# Fitting a nanobody to a bacterial DUF3842 protein

A phenylalanine on a short helix marks this site on the target, a bacterial DUF3842 family protein. The starting nanobody reaches it with CDR2 and CDR3, and also meets nearby acidic residues. All structures and binding effects here come from prediction rather than measurement.

Target: MALFYIFDTFSPGSDFYLRIAVVDGQGGGIGRHITIKLREELDPEVEILALGTNAAATVAMLKAGANEGATGERAIIYNAPRVDAITGSVAIILADAMLGEVTPAVAAAIAASPARKFLLPINKAGVEIIGVTPEPLPHLIDALARRLKTFCEGGCRRDV

Starting nanobody: QVQLVESGGGLVQAGGSLRLSCAVSGRTDSINTVGWFRQAPGKEREFVAGIRWISGRSYVADSAKGRFTISRDNAKNSVYLQMDSLKPEDTALYYCAAGRSARSSKIPDPDAWDYWGQGTQVTVSS

Modelled complex:
């Protein structure tokens, strides 16, 4: 009896994978937690790009399971329009947030990027987002991961 | 919904070039990938090239690699297939397709694509 062996010969290069940037600064704590959760929940083919305003933040996200990382203002500006989604604290689009580590140029590049933005409503900059119910950070990260999973799978928009 | 309208097909001699365009309209925030498939008479629909709608990362199938280039223009919500060094075996009905799925292993499967254009004919004469 002949043994049938099915080859899956379609294997696009890594440059075709869906790419999500996680942006953080300071000690990288929020970015680390986001990255851990995304690595747990998302399809392994999804690339996670760690973008730190400083090296400590980048390393924290790399250790958490990001596929690649880059550090600094120029790296964030360069990569912001070259990913499919950007995630992090809402602070990453607030000029001079994170004790100035989110420079105005970084904030503008992220905000103006065509990438979809999935931002946690964590407020250390005196910003109140009307309509957002306060939640513990673990719950916010769970919700973020669910939304990014839906985005990566091309899921239907939810109106309610 | 998403609507896809192809243009740029036609008759060309072997060795020639054509540029196909796909205008994308509607709920474009619901798609992750746009691509091109082709179907020759009596054959199955075949993946040709795909591009991520937002990032612009792209892939061209082995049968067309080095000859075809896929690109996009986000300002015009359009995707292009530049076809160079055309051969008679490239003759087919070319479809633009859009998918919500992000899974790269499913890209060559036509059933993974949610929206389709009506197609534009490309005929390469010898």
């Amino acid at each position: 009896m002949a043994l049938f062996y099915i080859f899956d010969t379609f294997s696009p290069g890594s440059d075709f994978y869906l790419r999500i940037a996680v942006v953080d600064g300071q000690g990288g704590g929020i970015g680390r937690h986001i990255t851990i959760k995304l690595r747990e929940e998302l399809d392994p083919e999804v690339e996670i790009l760690a973008l730190g305003t400083n090296a400590a933040a980048t390393v924290a996200m790399l250790k958490a399971g990001a596929n690649e990382g880059a550090t600094g203002e120029r790296a964030i500006i360069y990569n912001a329009p070259r990913v499919d989604a950007i995630t992090g604290s809402v602070a990453i689009i607030l000029a001079d947030a994170m004790l100035g580590e989110v420079t105005p140029a970084v904030a503008a590049a992220i905000a103006a990027s065509p990438a979809r933005k999935f931002l946690l409503p964590i407020n250390k900059a005196g910003v109140e987002i009307i309509g957002v119910t306060p939640e513990p950070l673990p719950h916010l990260i769970d919700a973020l991961a669910r939304r990014l999973k839906t985005f990566c799978e091309g899921g239907c928009r939810r109106d309610v | 919904q998403v609507q896809l309208v192809e243009s740029g097909g036609g008759l060309v001699q072997a060795g020639g070039s054509l540029r196909l365009s796909c205008a994308v309209s509607g709920r474009t925030d619901s798609i992750n990938t746009v691509g091109w498939f082709r179907q020759a008479p009596g054959k199955e629909r075949e993946f040709v090239a795909g591009i991520r709608w937002i990032s612009g990362r792209s892939y061209v199938a082995d049968s067309a690699k080095g000859r075809f280039t896929i690109s996009r223009d986000n300002a015009k919500n359009s995707v292009y297939l530049q076809m160079d060094s055309l051969k008679p075996e490239d003759t087919a009905l070319y479809y633009c397709a859009a998918g919500r799925s992000a899974r790269s292993s499913k890209i060559p499967d036509p059933d993974a694509w949610d929206y389709w254009g009506q197609g534009t004919q490309v005929t390469v004469s010898s």

Numbering is sequential along each chain, not by an antibody scheme. Each step mutates the template, the best nanobody so far.

## Step 1: R100T

Q: R100 in CDR3 lies against target G154, with a hydrogen bond between their backbones. What does threonine do here?

A: The calculation is about indifferent, and the template stays. The variant has no reliable pose, so contacts cannot explain this.

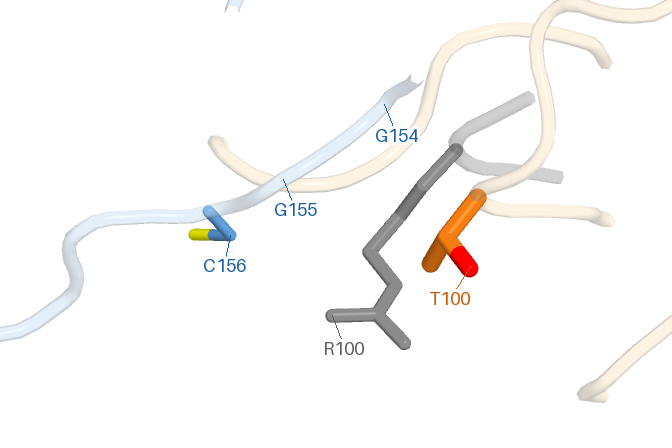
R100T near target G154, G155 and C156, with the old side chain gray, the new one orange and the target blue. In every panel, a dashed line is a polar contact in that particular model; the text follows the consensus of the predictions, so the two can differ.

## Step 2: R52M and S58Y

Q: In CDR2, R52 rests on target F16 and hydrogen-bonds to its backbone, while S58 grazes D15 and F16. How do methionine and tyrosine fare?

A: The pair is predicted to impair binding and is dropped. No dependable pose emerges. Methionine cannot supply arginine's hydrogen bond, but either mutation could be responsible.

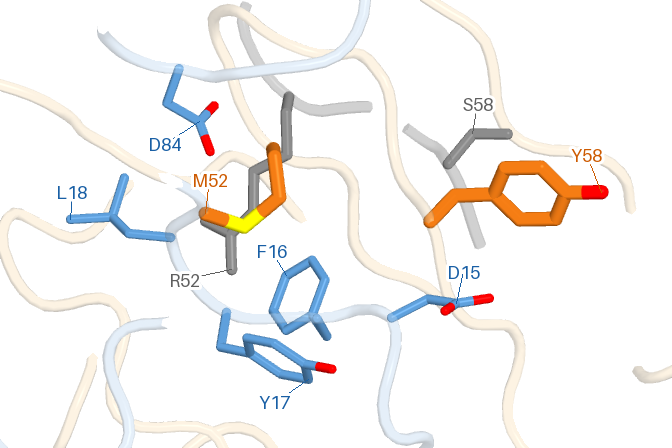
R52M and S58Y near target D15, F16, Y17, L18 and D84.

## Step 3: R52K

Q: Can lysine, also positive, replace R52 against target F16?

A: The calculation disfavors it, and R52 stays. The pose is uncertain, but charge alone seems insufficient.

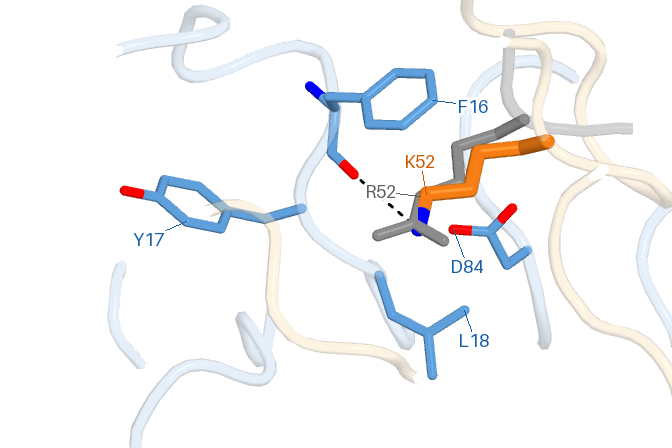
R52K near target F16, Y17, L18 and D84.

## Step 4: R52W

Q: What if tryptophan takes over R52's contact with target F16?

A: It is predicted to be harmful and is discarded, with its placement unresolved. Arginine may combine reach and hydrogen bonding in a way methionine, lysine and tryptophan cannot.

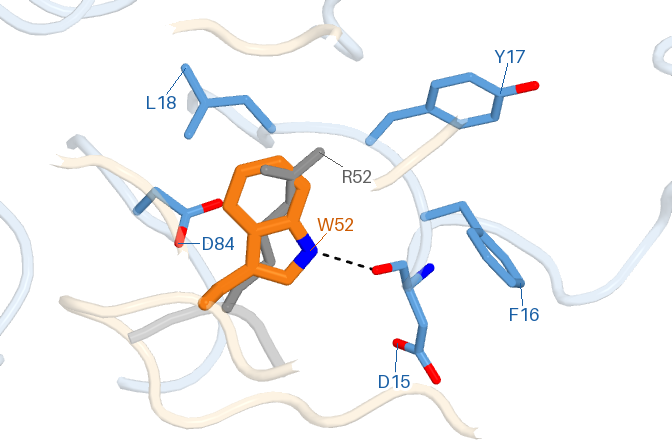
R52W near target D15, F16, Y17, L18 and D84.

## Step 5: D29I and S101G

Q: D29 in CDR1 hydrogen-bonds through its backbone to target R116, and S101 in CDR3 brushes C152, E153 and G154. What follows from isoleucine and glycine?

A: Together they are predicted to improve binding greatly, and both join the template. I29 only skims R116, and G101 skims C152. Elsewhere, nanobody N32 and R52 gain contact with target L18, and T33 with F16, while R57 loses its hydrogen bond to Y17. The loops may settle better on this hydrophobic patch, though neither mutation can be credited alone.

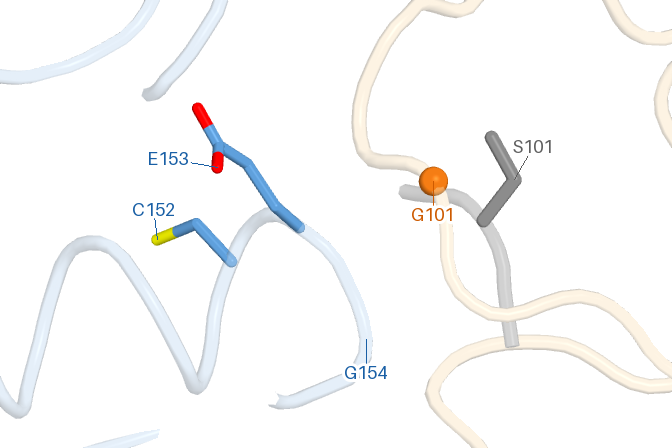
S101G near target C152, E153 and G154.

## Step 6: S104Y

Q: S104 in CDR3 touches target Y17, and its backbone hydrogen-bonds to E45. How does tyrosine compare?

A: It is predicted to be very damaging and is rejected. Y104 keeps both interactions and adds contact with F16, so the contacts offer no explanation. The ring may be too bulky.

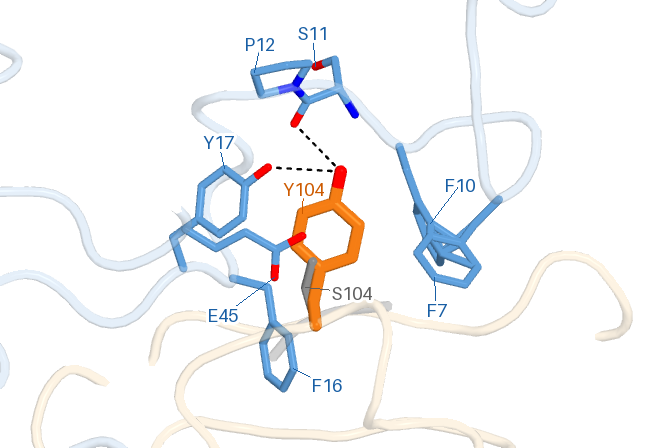
S104Y among target F10, P12, F16, Y17 and E45.

## Step 7: R103Y

Q: R103 in CDR3 forms a salt bridge with target D43. What happens with tyrosine?

A: The mutation is predicted to destabilize the complex, so R103 stays. Y103 lies against D43, E45 and V46, the pose shifts, and nanobody N32 and A102 leave target L18. A neutral ring probably suits this acidic patch less than a positive charge does.

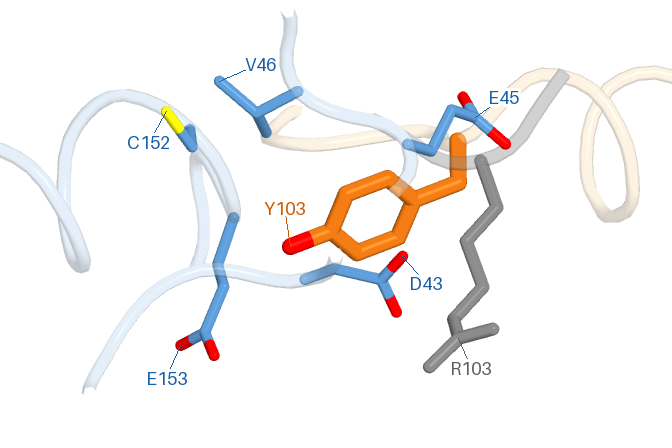
R103Y near target D43, E45 and V46.

## Step 8: R100F

Q: R100 still bonds to target G154 through its backbone and sits near the positive R157. How does phenylalanine fare?

A: The calculation favors it, and it enters the template. F100 gives up the G154 bond and meets target F16, while nanobody N32 gains contact with F151. Relief of charge repulsion may help, but neutral threonine brought no gain on the earlier template, so the ring may matter too.

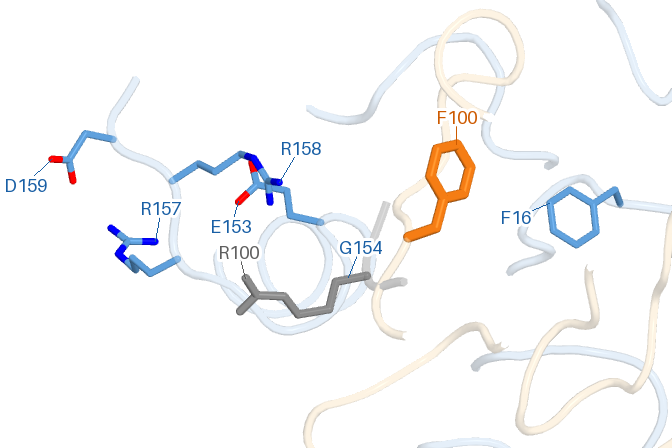
R100F near target F16, G154 and R157.

## Step 9: R103Y and S105R

Q: R103 pairs with target D43, and its CDR3 neighbor S105 grazes F10 and E45. What if they become tyrosine and arginine?

A: The combination is predicted to be harmful and is set aside. Y103 hydrogen-bonds to E153, and R105 forms salt bridges with D43 and E45. However, the pose shifts and nanobody I107 loses target P12. Relocating the charge may disturb the loop's fit.

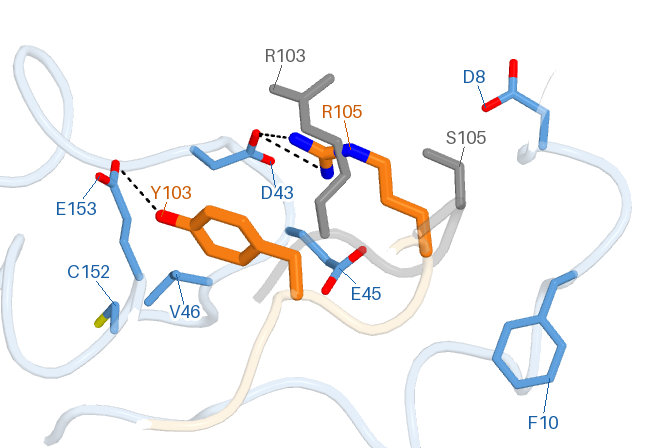
R103Y and S105R near target D43, E45, V46 and E153.

## Step 10: I54L

Q: I54 in CDR2 sits against target D84, P114 and A115. Does its isomer leucine make a difference?

A: Leucine is predicted to be advantageous and is carried forward. L54 keeps D84 and A115, leaves P114, and reaches R116 and F151. Branching farther from the backbone probably fits this surface better.

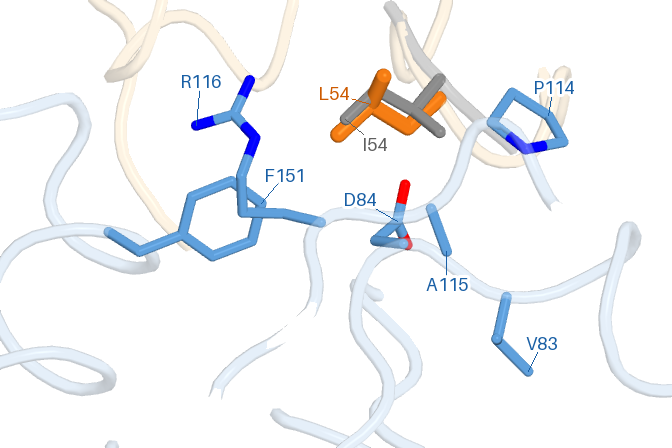
I54L near target D84, P114, A115, R116 and F151.

## Step 11: S58N and F100R

Q: S58 lightly touches target D15 and F16, and F100 now only skims E153 and G154. What do asparagine and arginine do?

A: The calculation strongly disfavors them, and neither is kept. N58 remains peripheral and R100 returns to G154, while nanobody N32 loses target L18 and F151, and L54 loses D84. Undoing step 8 is a plausible cause, though S58N may contribute.

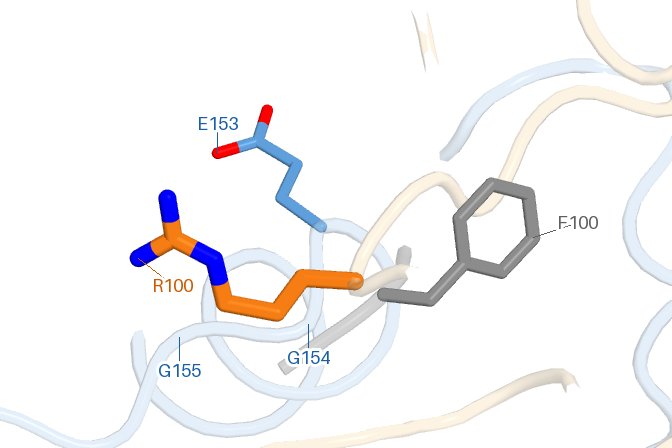
F100R near target E153, G154 and G155.

## Step 12: R103Y

Q: R103 still pairs with target D43. How does tyrosine fare on the current template?

A: It is predicted to impair binding severely and is dropped. No trustworthy pose results, but the lost salt bridge is again the likely cost.

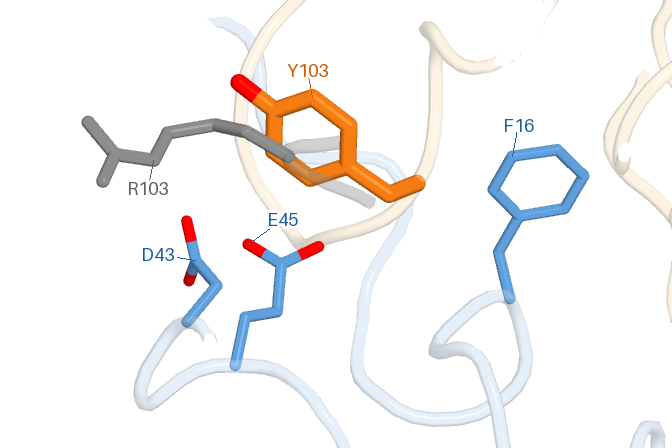
R103Y laid onto the template's pose, near target F16, D43 and E45.

## Step 13: R103Y and S104Y

Q: Beside R103's bridge to target D43, S104 now touches P12 and hydrogen-bonds to E45 through both backbone and side chain. What if both become tyrosine?

A: The pair is predicted to be highly damaging, and the template stands. The pose is unresolved, but each mutation has already been disfavored alone.

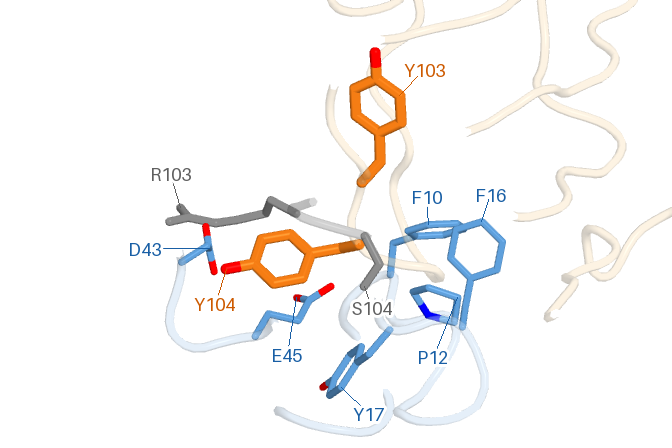
R103Y and S104Y laid onto the template's pose, near target P12, F16, Y17, D43 and E45.

## Step 14: A102I

Q: A102 in CDR3 nestles against target C152, their backbones hydrogen-bonded. What does isoleucine change?

A: It is predicted to destabilize the complex and is not kept. I102 loses the bond and hardly reaches C152, although nanobody G101 gains a backbone bond to target G154. The larger side chain probably prevents close approach.

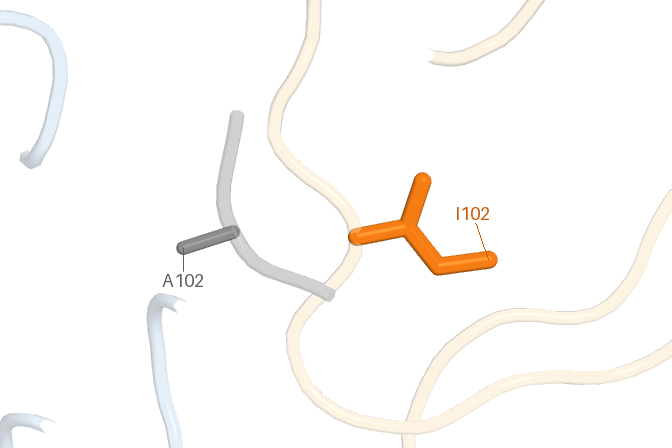
A102I with the old binder laid onto the new pose, and no target residue close enough to draw.

## Step 15: S105L

Q: S105 makes only glancing contact with target F10 and E45. How does leucine do?

A: It is strongly disfavored by the calculation, so S105 stays. With no reliable pose, the cause is unclear. Serine may support the loop's shape.

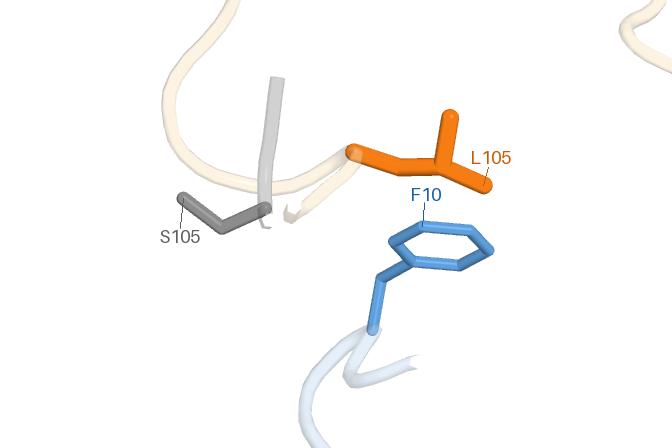
S105L laid onto the template's pose, near target F10.

## Step 16: S104Y and S105R

Q: S104 touches target P12 and bonds to E45, while S105 brushes F10 and E45. What comes of tyrosine and arginine?

A: They are predicted to be very harmful and are discarded. Y104 meets Y17 and keeps the backbone bond to E45 but loses the side-chain one, and R105 stays marginal. Nanobody R57 loses target S14 and trades its E47 salt bridge for one with D84. As in step 6, tyrosine's bulk may be responsible.

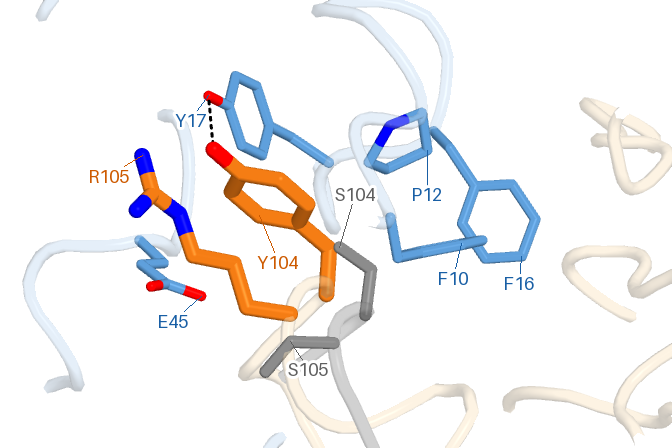
S104Y and S105R near target F10, P12, F16, Y17 and E45.

## What this target wants

The best design carries D29I, I54L, R100F and S101G. The calculation favors it greatly over the start, with moderate confidence in the interface.

Final nanobody: QVQLVESGGGLVQAGGSLRLSCAVSGRTISINTVGWFRQAPGKEREFVAGIRWLSGRSYVADSAKGRFTISRDNAKNSVYLQMDSLKPEDTALYYCAAGFGARSSKIPDPDAWDYWGQGTQVTVSS

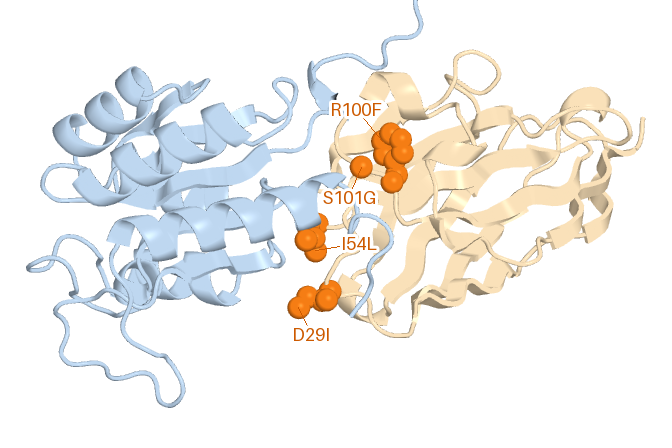
The final complex, with the target pale blue, the binder pale orange and the mutated side chains as orange spheres.

The predictions favor arginine at nanobody position 52, against target F16 and L18, and at 103, paired with target D43. They favor leucine at 54, beside target A115, R116 and F151, and phenylalanine at 100, although its contacts vary. I29 and G101 are supported only as a pair.

Other modelled contacts go untested. Nanobody Y59, I107 and P108 cover the hydrophobic patch around target F10, while N32 bonds to target F151, S55 to D84, R57 to E47 and D114 to R157.

In CDR3, the predictions favor small residues: A102 against target C152, S104 bonded to target E45, and S105 beside it. They argue against enlarging these or replacing R52 or R103, even when a replacement adds contacts.